# Designing an antibody against UPF0102 protein CH330_03740

The target is UPF0102 protein CH330_03740, from the bacterial division WOR-3. Its site is a helical surface rich in lysine and arginine, with neighbouring loops and a strand.

Target sequence: MNRKAVGQKGEQLACDFLKEKGYRILDRNHRSRLGEIDIVCNDSGAIVFVEVKTRTSNRFGLPAESVGPQKQKRLRRLAQEYLITHQLEQCDVRFDVLSIMLSSEPPAIEHIYGAF

Starting antibody Fv: VH: EVQLVESGGGLVQPGGSLRLSCAASGFTFSNYWMHWVRQAPGKGLEWVGAINPGSGSTNYADSVKGRFTISADTSKNTAYLQMNSLRAEDTAVYYCARDIKSPLKGIMGYWGQGTLVTVSS VL: DIQMTQSPSSLSASVGDRVTITCRASQVIDFELAWYQQKPGKAPKLLIYADDLLQSGVPSRFSGSGSGTDFTLTISSLQPEDFATYYCQQYYSYPLTFGQGTKVEIK

In silico complex, binder last:
């Protein structure tokens, strides 16, 4: 499976997982000059910005993958831009991480609520 | 409507103590960083410190560390600045301020009217 | 601590002029800079944050730009109500720090 196919599968699994939890998907692969956001969704009125980490390695038990400080700062700015553009400034905001292991059957998904 | 009202300013001798209050209304107090910023007469703005009322986390400017303590009482929607070992250079108008509603932090979008602290013999 | 240095300390200008104020950080702060306006006897008012994002209710004649360490506030056509002191402030790291201020006066 090439890198594009791995990323597409991981992202689709992430969207399916979030929908099953009752989240509404608002946007996928949002890009701007500031960078990109993998998934934007709504969880009971909060706007959730989701980073998807897809792996094919069989390493379990590792701590939840963290987003580095510089990427956190960029995601926060990109989130603010998103809120302004979509007139969502009044909404609460959250940043989540989904870690997806494709080598598992079924694929293992770890959801880190409010990762940062 | 977001409102911040400082009180407790006044005249105090060097080495003395004073406690400032910032009464907050119009928002969920525990959700926003609160800041103290001071301005000496005819001078610029100097950040004093901040508190997250929800977590109790604090940060201070070096010029006040060990002398000033910031606290918050979420049941009263009030932040406090306890100032000890006061010096003449602490003479200033003291403002409290709240962050904007944003994933970005440290951006003071709402300010009180300020309260004057004069440290003089 | 991150030092913020504004230039100029003061300037004189006429209504309608384009005014430019600069702010330099002692280290890279990416985009994490805000601009405030303060009139005599009043609390500061937030104008711009995140380098170039305009606070709600602020006139579009105000704009911000910059990169890394060097930032600029521009007033495209100065109005009578714009005569004030302007401060930059970084929020990249604690302690939060302000520039020394730039006073904009009537020529």
């Amino acid at each position: 499976m090439n890198r594009k196919a791995v990323g597409q599968k991981g992202e689709q699994l992430a969207c399916d997982f979030l929908k099953e939890k009752g989240y509404r998907i608002l946007d996928r692969n949002h890009r701007s000059r500031l960078g990109e956001i993998d998934i934007v969704c709504n969880d009971s009125g909060a706007i959730v910005f989701v980073e998807v980490k897809t792996r094919t390695s069989n390493r379990f038990g590792l701590p939840a993958e963290s987003v580095g400080p510089q990427k956190q700062k960029r995601l926060r700015r990109l989130a603010q831009e998103y809120l302004i553009t979509h007139q969502l400034e009044q909404c609460d905001v959250r940043f989540d991480v989904l870690s997806i292991m494709l080598s598992s059957e079924p694929p293992a998904i770890e959801h880190i609520y409010g990762a940062f | 409507e977001v409102q911040l009202v400082e009180s407790g300013g006044g005249l105090v001798q060097p080495g003395g103590s004073l406690r400032l209050s910032c009464a907050a209304s119009g928002f969920t107090f525990s959700n926003y960083w609160m800041h103290w910023v001071r301005q000496a007469p005819g001078k610029g703005l100097e950040w004093v410190g901040a508190i997250n009322p929800g977590s109790g986390s604090t940060n201070y400017a070096d010029s006040v560390k060990g002398r000033f303590t910031i606290s918050a009482d979420t049941s009263k929607n009030t932040a406090y600045l306890q100032m000890n070992s006061l010096r003449a250079e602490d003479t200033a108008v003291y403002y409290c301020a709240r962050d904007i509603k944003s994933p970005l932090k440290g951006i003071m979008g709402y300010w009180g009217q300020g309260t004057l602290v004069t440290v003089s013999s | 601590d991150i030092q913020m240095t504004q230039s100029p300390s003061s300037l004189s200008a006429s209504v309608g002029d384009r005014v430019t104020i600069t702010c330099r950080a002692s280290q890279v702060i990416d985009f994490e800079l805000a601009w405030y306006q303060q009139k005599p006897g009043k609390a500061p008012k937030l104008l711009i944050y995140a380098d170039d994002l305009l606070q709600s209710g602020v006139p579009s004649r105000f704009s911000g730009s910059g990169s890394g360490t060097d930032f600029t506030l521009t007033i495209s056509s100065l109005q009578p109500e714009d005569f004030a002191t302007y401060y930059c402030q970084q929020y990249y790291s604690y302690p939060l720090t302000f520039g020394q201020g730039t006073k904009v006066e009537i020529k």

Antibody residues carry H: for the heavy chain or L: for the light chain, and target residues have no prefix. Numbering is sequential along each chain. All structures and outcomes are computed predictions, with no experiments behind them.

## 1. H:P103L/L:E32D

H:Pro103 rests against Arg76, Ala79, Gln80, Leu83 and Phe95, while L:Glu32 forms a salt bridge with Lys73. How do leucine and a shorter acid fare?

Result: Predicted binding is greatly reduced, and no reliable complex emerges. Losing proline's rigidity or glutamate's reach could be responsible. The starting design remains the running best.

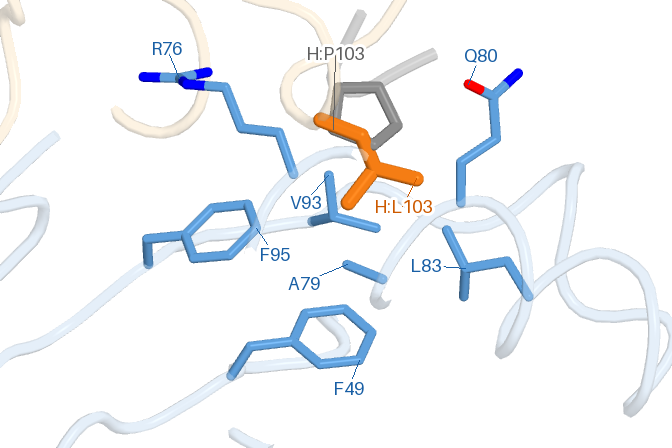
H:P103L near Arg76, Gln80, Leu83 and Phe95, with the old side chain gray, the new one orange and target residues blue. In every panel, a dashed line is a polar contact in that particular model; the text goes by what most predictions agree on, which may be fewer bonds.

## 2. L:Y91F

L:Tyr91, in CDR-L3, has no consistent target contact. Does removing its hydroxyl matter?

Result: Predicted binding is improved, and the substitution is kept. L:Phe91 makes no steady contact either, and neighbouring L:Tyr92 stops packing against Lys73. The contacts do not explain the gain.

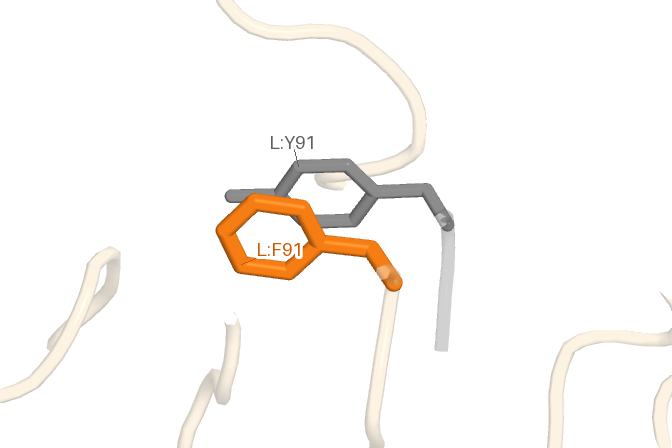
L:Y91F, with no target residue close enough to draw.

## 3. L:D51E

L:Asp51, in CDR-L2, forms a salt bridge with Arg33. What does a longer acid do?

Result: Predicted binding is essentially unchanged, so the running best stands. L:Glu51 makes the same bridge, suggesting that the flexible arginine accommodates either length.

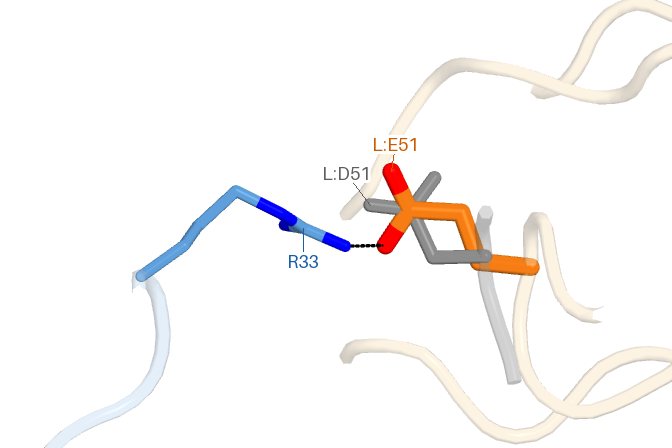
L:D51E beside Arg33.

## 4. L:D30V/L:F31L

In CDR-L1, L:Asp30 pairs with Arg74, and L:Phe31 lies against Leu34 and Arg77. What happens when both become aliphatic?

Result: The predicted effect is strongly negative, and the pair is dropped. The antibody cannot be placed with confidence. The lost charge, the lost ring or both may be the cause.

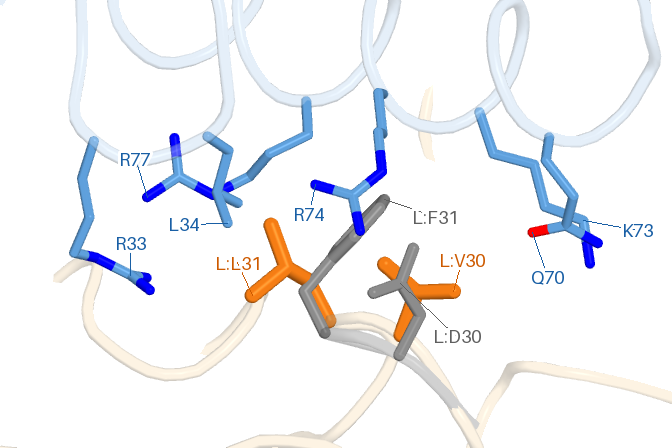
L:D30V/L:F31L overlaid on the earlier pose, near Leu34, Arg74 and Arg77.

## 5. L:E32W/L:Y49V

L:Glu32 bridges to Lys73, and framework residue L:Tyr49 touches and hydrogen-bonds to Gln80. How do tryptophan and valine compare?

Result: This is a much poorer predicted binder, with no dependable pose, and it is discarded. Neither new side chain can reproduce the old polar interaction, though their effects cannot be separated.

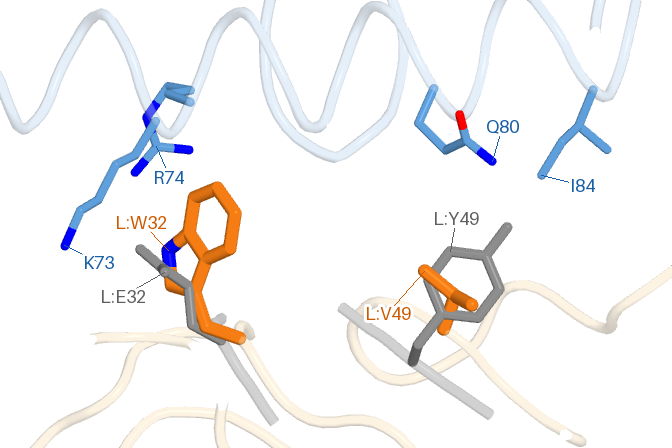
L:E32W/L:Y49V with Lys73, Arg74, Gln80 and Ile84.

## 6. H:P103W

H:Pro103, in CDR-H3, now contacts Arg76, Gln80, Leu83, Val93 and Phe95. How does tryptophan suit this partly hydrophobic patch?

Result: Predicted binding is sharply reduced, leaving no trustworthy pose, and proline stays. Its compact ring probably fits the patch and shapes the loop in a way that larger residues cannot.

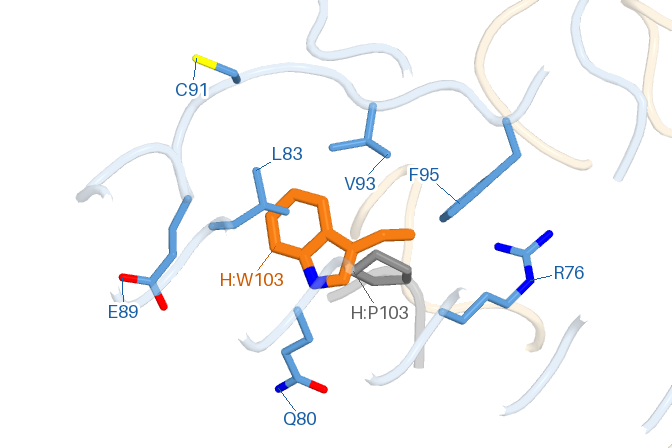
H:P103W among Arg76, Gln80, Leu83, Val93 and Phe95.

## 7. L:L53Q

L:Leu53, in CDR-L2, lies along Arg77, Gln80, Glu81 and Ile84. What follows from a polar side chain of similar size?

Result: The predicted effect is large and negative, so leucine is retained. The model finds no convincing arrangement. An amide is likely a poor match for Ile84 and the nonpolar stems of its neighbours.

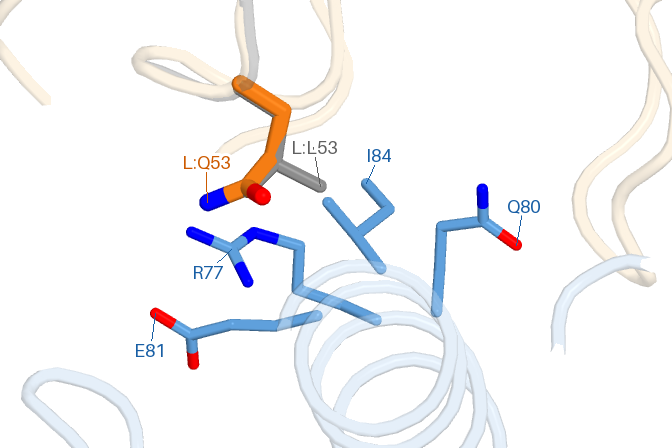
L:L53Q overlaid on the earlier pose, beside Arg77, Gln80, Glu81 and Ile84.

## 8. L:L96Y

L:Leu96, in CDR-L3, makes no lasting contact with the target. What does tyrosine change?

Result: The variant is a better predicted binder and becomes the running best. L:Tyr96 also lacks steady target contacts, so the benefit may be indirect, perhaps through support of the binding loops.

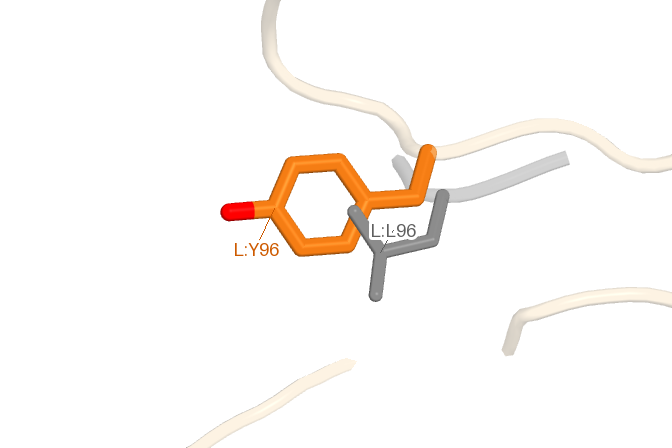
L:L96Y, with no target residue within drawing range.

## 9. L:L53F

In the running best, L:Leu53 touches Arg77 and Gln80. How does an aromatic hydrophobe fare here?

Result: Predicted binding is greatly reduced, and the substitution is dropped. L:Phe53 has no stable contact, and the antibody shifts. H:Ser30 and H:Asn31 gain hydrogen bonds elsewhere, while H:Ser102 loses Gln80 and H:Leu104 loses Arg76 and Arg77. Shape appears to matter alongside hydrophobicity.

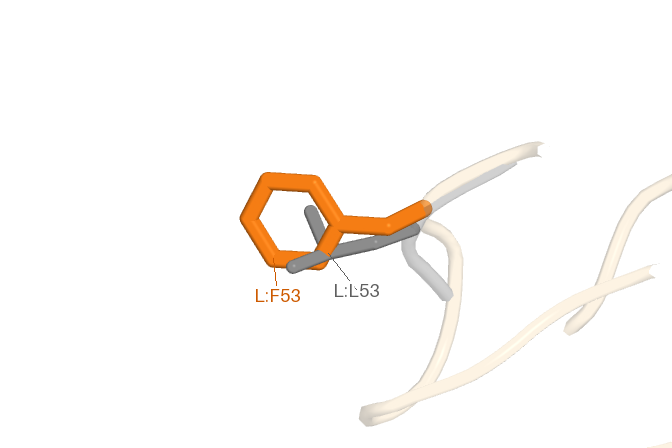
L:L53F with the earlier binder overlaid on the variant's pose and no target residue near enough to draw.

## 10. H:L104V

H:Leu104, in CDR-H3, sits against Arg76, Arg77 and Gln80. What is the effect of shortening it to valine?

Result: The variant is a far poorer predicted binder and is set aside. Its placement is uncertain, but the shorter, beta-branched side chain may fail to reach across the helix.

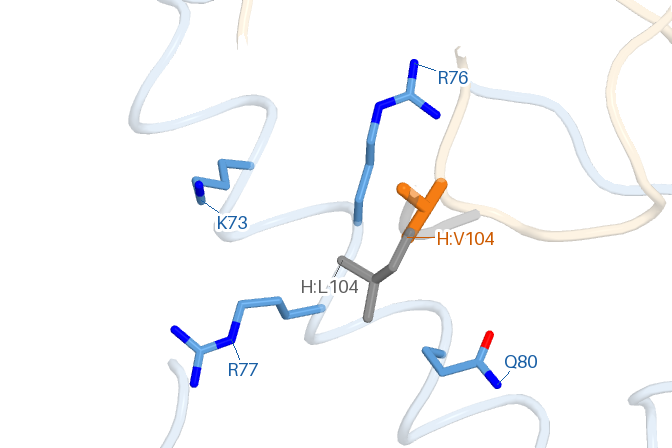
H:L104V near Lys73, Arg76, Arg77 and Gln80.

## 11. L:Y92D

L:Tyr92, in CDR-L3, hydrogen-bonds to Lys73 through its backbone. What happens when aspartate replaces it?

Result: The predicted effect is positive, and the substitution is carried forward. L:Asp92 keeps the backbone bond and adds a salt bridge to Lys73, although L:Glu32 stops packing against that lysine. The gain may reflect the new charge, the smaller polar side chain or both.

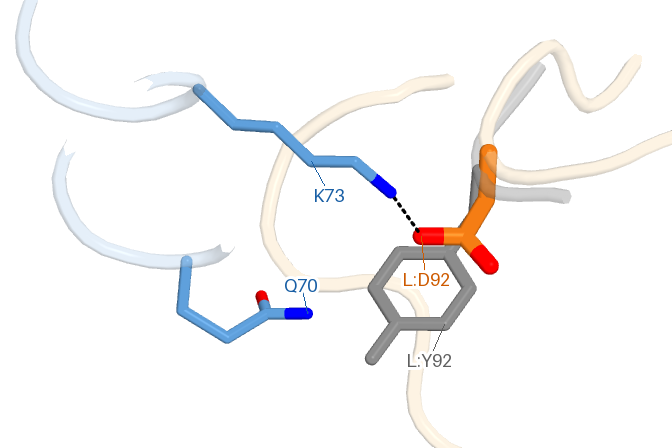
L:Y92D beside Gln70 and Lys73.

## 12. L:E32A

L:Glu32 still forms its salt bridge with Lys73. What does trimming it to alanine do?

Result: Predicted binding is about unchanged, and the running best keeps glutamate. L:Ala32 has no regular target contact. The bridges from L:Asp30 to Arg74 and L:Asp51 to Arg33 disappear, as does H:Pro103 packing against Arg76, while L:Phe31 gains Leu34. L:Asp92 may compensate by pairing with Lys73.

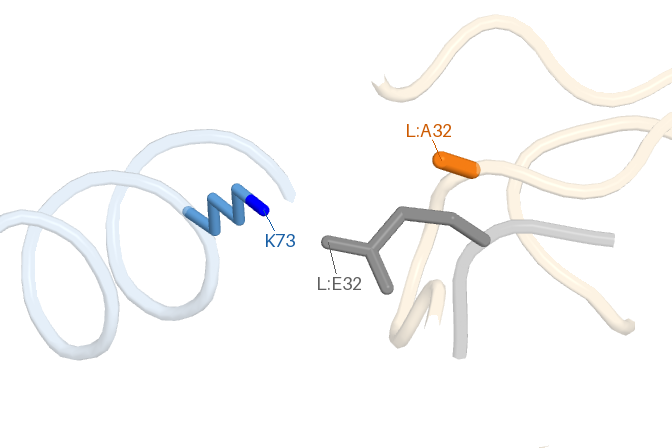
L:E32A beside Lys73.

## 13. H:S102L

H:Ser102, in CDR-H3, hydrogen-bonds to Gln80. How does leucine compare?

Result: Predicted binding is severely reduced, with no well-defined complex, so serine stays. Leucine lacks the hydroxyl and may also crowd the loop against the helix.

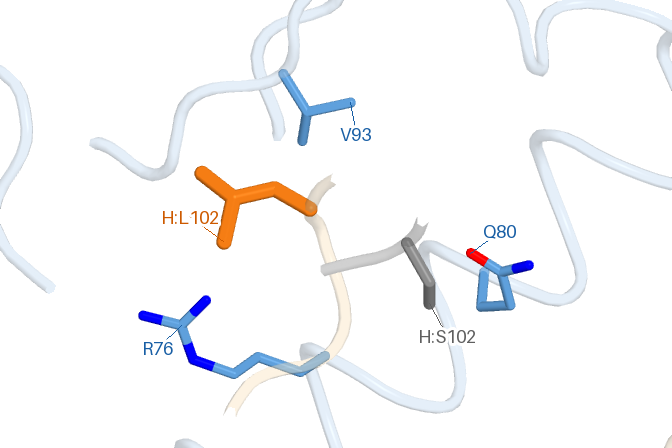
H:S102L near Arg76, Gln80 and Val93.

## 14. H:K101Q/L:L53W

H:Lys101, in CDR-H3, leans on Gln90, and L:Leu53 contacts Arg77, Gln80 and Ile84. What do glutamine and tryptophan bring?

Result: The predicted effect is strongly negative, and neither is kept. H:Gln101 still touches Gln90 and hydrogen-bonds to its backbone. L:Trp53 contacts Gln80, Glu81 and Ile84 but leaves Arg77. The bridges from L:Glu32 to Lys73 and L:Asp52 to Arg33 vanish, along with the L:Ala50 backbone bond to Arg77. Tryptophan's bulk may displace the light chain, but neither substitution is tested alone.

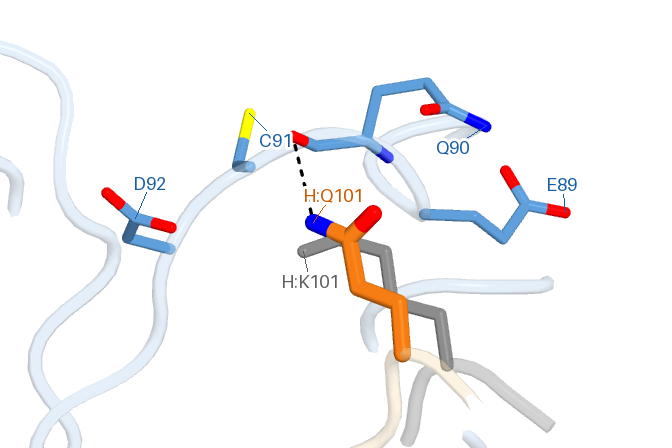
H:K101Q beside the target's Glu89, Gln90, Cys91 and Asp92.

## 15. H:D99E/L:D92S

H:Asp99, in CDR-H3, has no consistent target contact, while L:Asp92 holds Lys73 by a backbone bond and a salt bridge. How do glutamate and serine fare?

Result: Predicted binding is improved, and both join the running best. H:Glu99 makes no steady contact, and L:Ser92 only grazes Lys73. L:Phe31 gains packing against Leu34, and L:Glu32 against Lys73. Meanwhile H:Pro103 stops packing against Arg76, L:Asp30 loses Arg74 and L:Ala50 loses its bond to Arg77. These trades do not clearly explain the gain, and neither substitution can take sole credit.

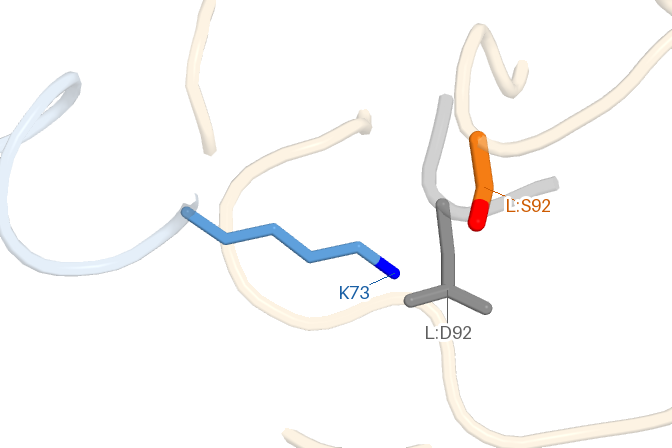
L:D92S beside Lys73.

## 16. L:F31D/L:Y49N

L:Phe31 nestles among Leu34, Lys73, Arg74 and Arg77, and L:Tyr49 touches and hydrogen-bonds to Gln80. What happens when small polar groups replace both rings?

Result: This is a much poorer predicted binder, and it is discarded. L:Asp31 bridges to Arg77, but L:Asn49 has no stable contact and the antibody shifts. H:Asn31 and H:Tyr32 bond to the target's Asp92, while CDR-H3 loses contacts with Gln90, Gln80 and Arg76. A new charge pair apparently cannot replace what the rings provide.

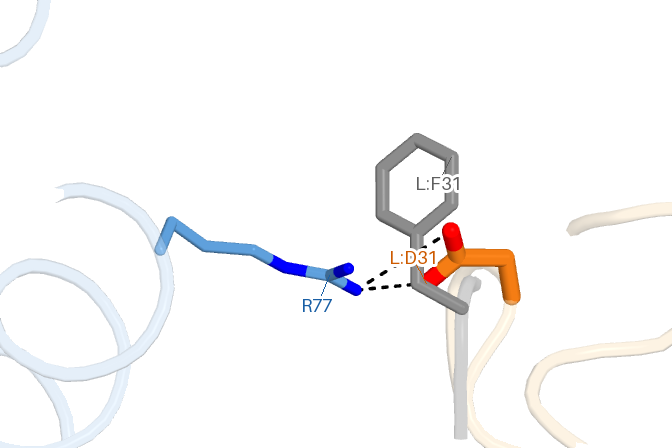
L:F31D beside Arg77, with the earlier binder overlaid on the variant's pose.

## 17. L:L53T

L:Leu53 rests on Arg77, Gln80 and Ile84. How does the smaller threonine compare?

Result: Predicted binding is greatly reduced, and leucine remains. L:Thr53 loses steady contact, H:Leu104 leaves Arg77, and L:Phe31 leaves Leu34 and Arg74. New polar links join H:Lys101 to Gln90, L:Asp30 to Arg77 and L:Ser92 to Lys73. Threonine is probably too short and polar to supply leucine's packing.

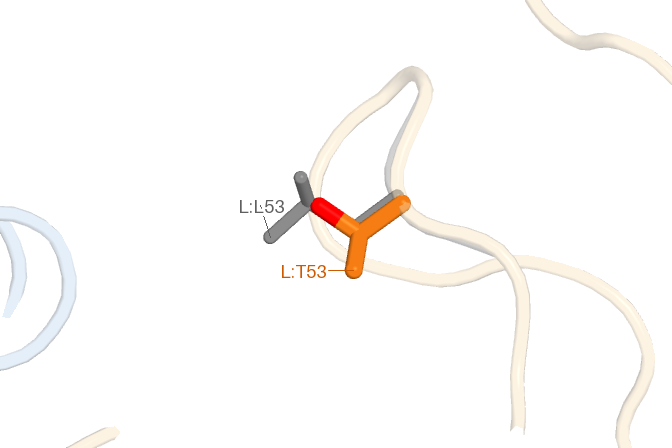
L:L53T with the earlier binder overlaid on the variant's pose and no target residue within drawing range.

## What the predictions favor

The best design overall is variant 15, which carries H:D99E/L:Y91F/L:Y92S/L:L96Y. It is a far better predicted binder than the start, with a confidently modelled interface.

Final design: VH: EVQLVESGGGLVQPGGSLRLSCAASGFTFSNYWMHWVRQAPGKGLEWVGAINPGSGSTNYADSVKGRFTISADTSKNTAYLQMNSLRAEDTAVYYCAREIKSPLKGIMGYWGQGTLVTVSS VL: DIQMTQSPSSLSASVGDRVTITCRASQVIDFELAWYQQKPGKAPKLLIYADDLLQSGVPSRFSGSGSGTDFTLTISSLQPEDFATYYCQQFSSYPYTFGQGTKVEIK

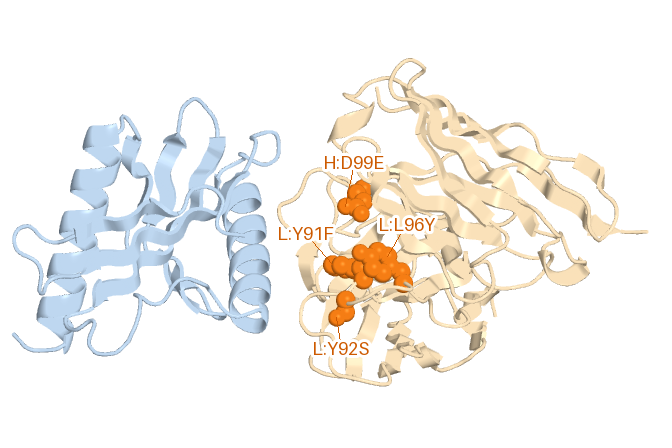
The final complex, with the target pale blue, the binder pale orange and side chains that differ from the start as orange spheres.

The predictions favor a closely fitted CDR-H3. A small hydrogen-bonding H:Ser102 meets Gln80, compact H:Pro103 sits against Leu83, Val93 and Phe95, and H:Leu104 spans Arg76, Arg77 and Gln80. Beside them, H:Lys101 pairs with the target's Asp92.

On the light chain, they favor medium-sized, aliphatic L:Leu53 against the helix. The rings of L:Phe31 and L:Tyr49 also appear valuable, though each is changed only alongside another residue. Acids complement the basic surface, with L:Asp52 meeting Arg33 and Arg77 and L:Glu32 meeting Lys73, although the latter is dispensable when L:Asp92 is present.

The predicted gains come from positions with little direct contact: phenylalanine at L:91, tyrosine at L:96, a small polar residue at L:92 and possibly glutamate at H:99. The predictions argue against enlarging H:Ser102 or H:Pro103, shortening H:Leu104, changing the size or polarity of L:Leu53, or giving up central packing for extra polar bonds.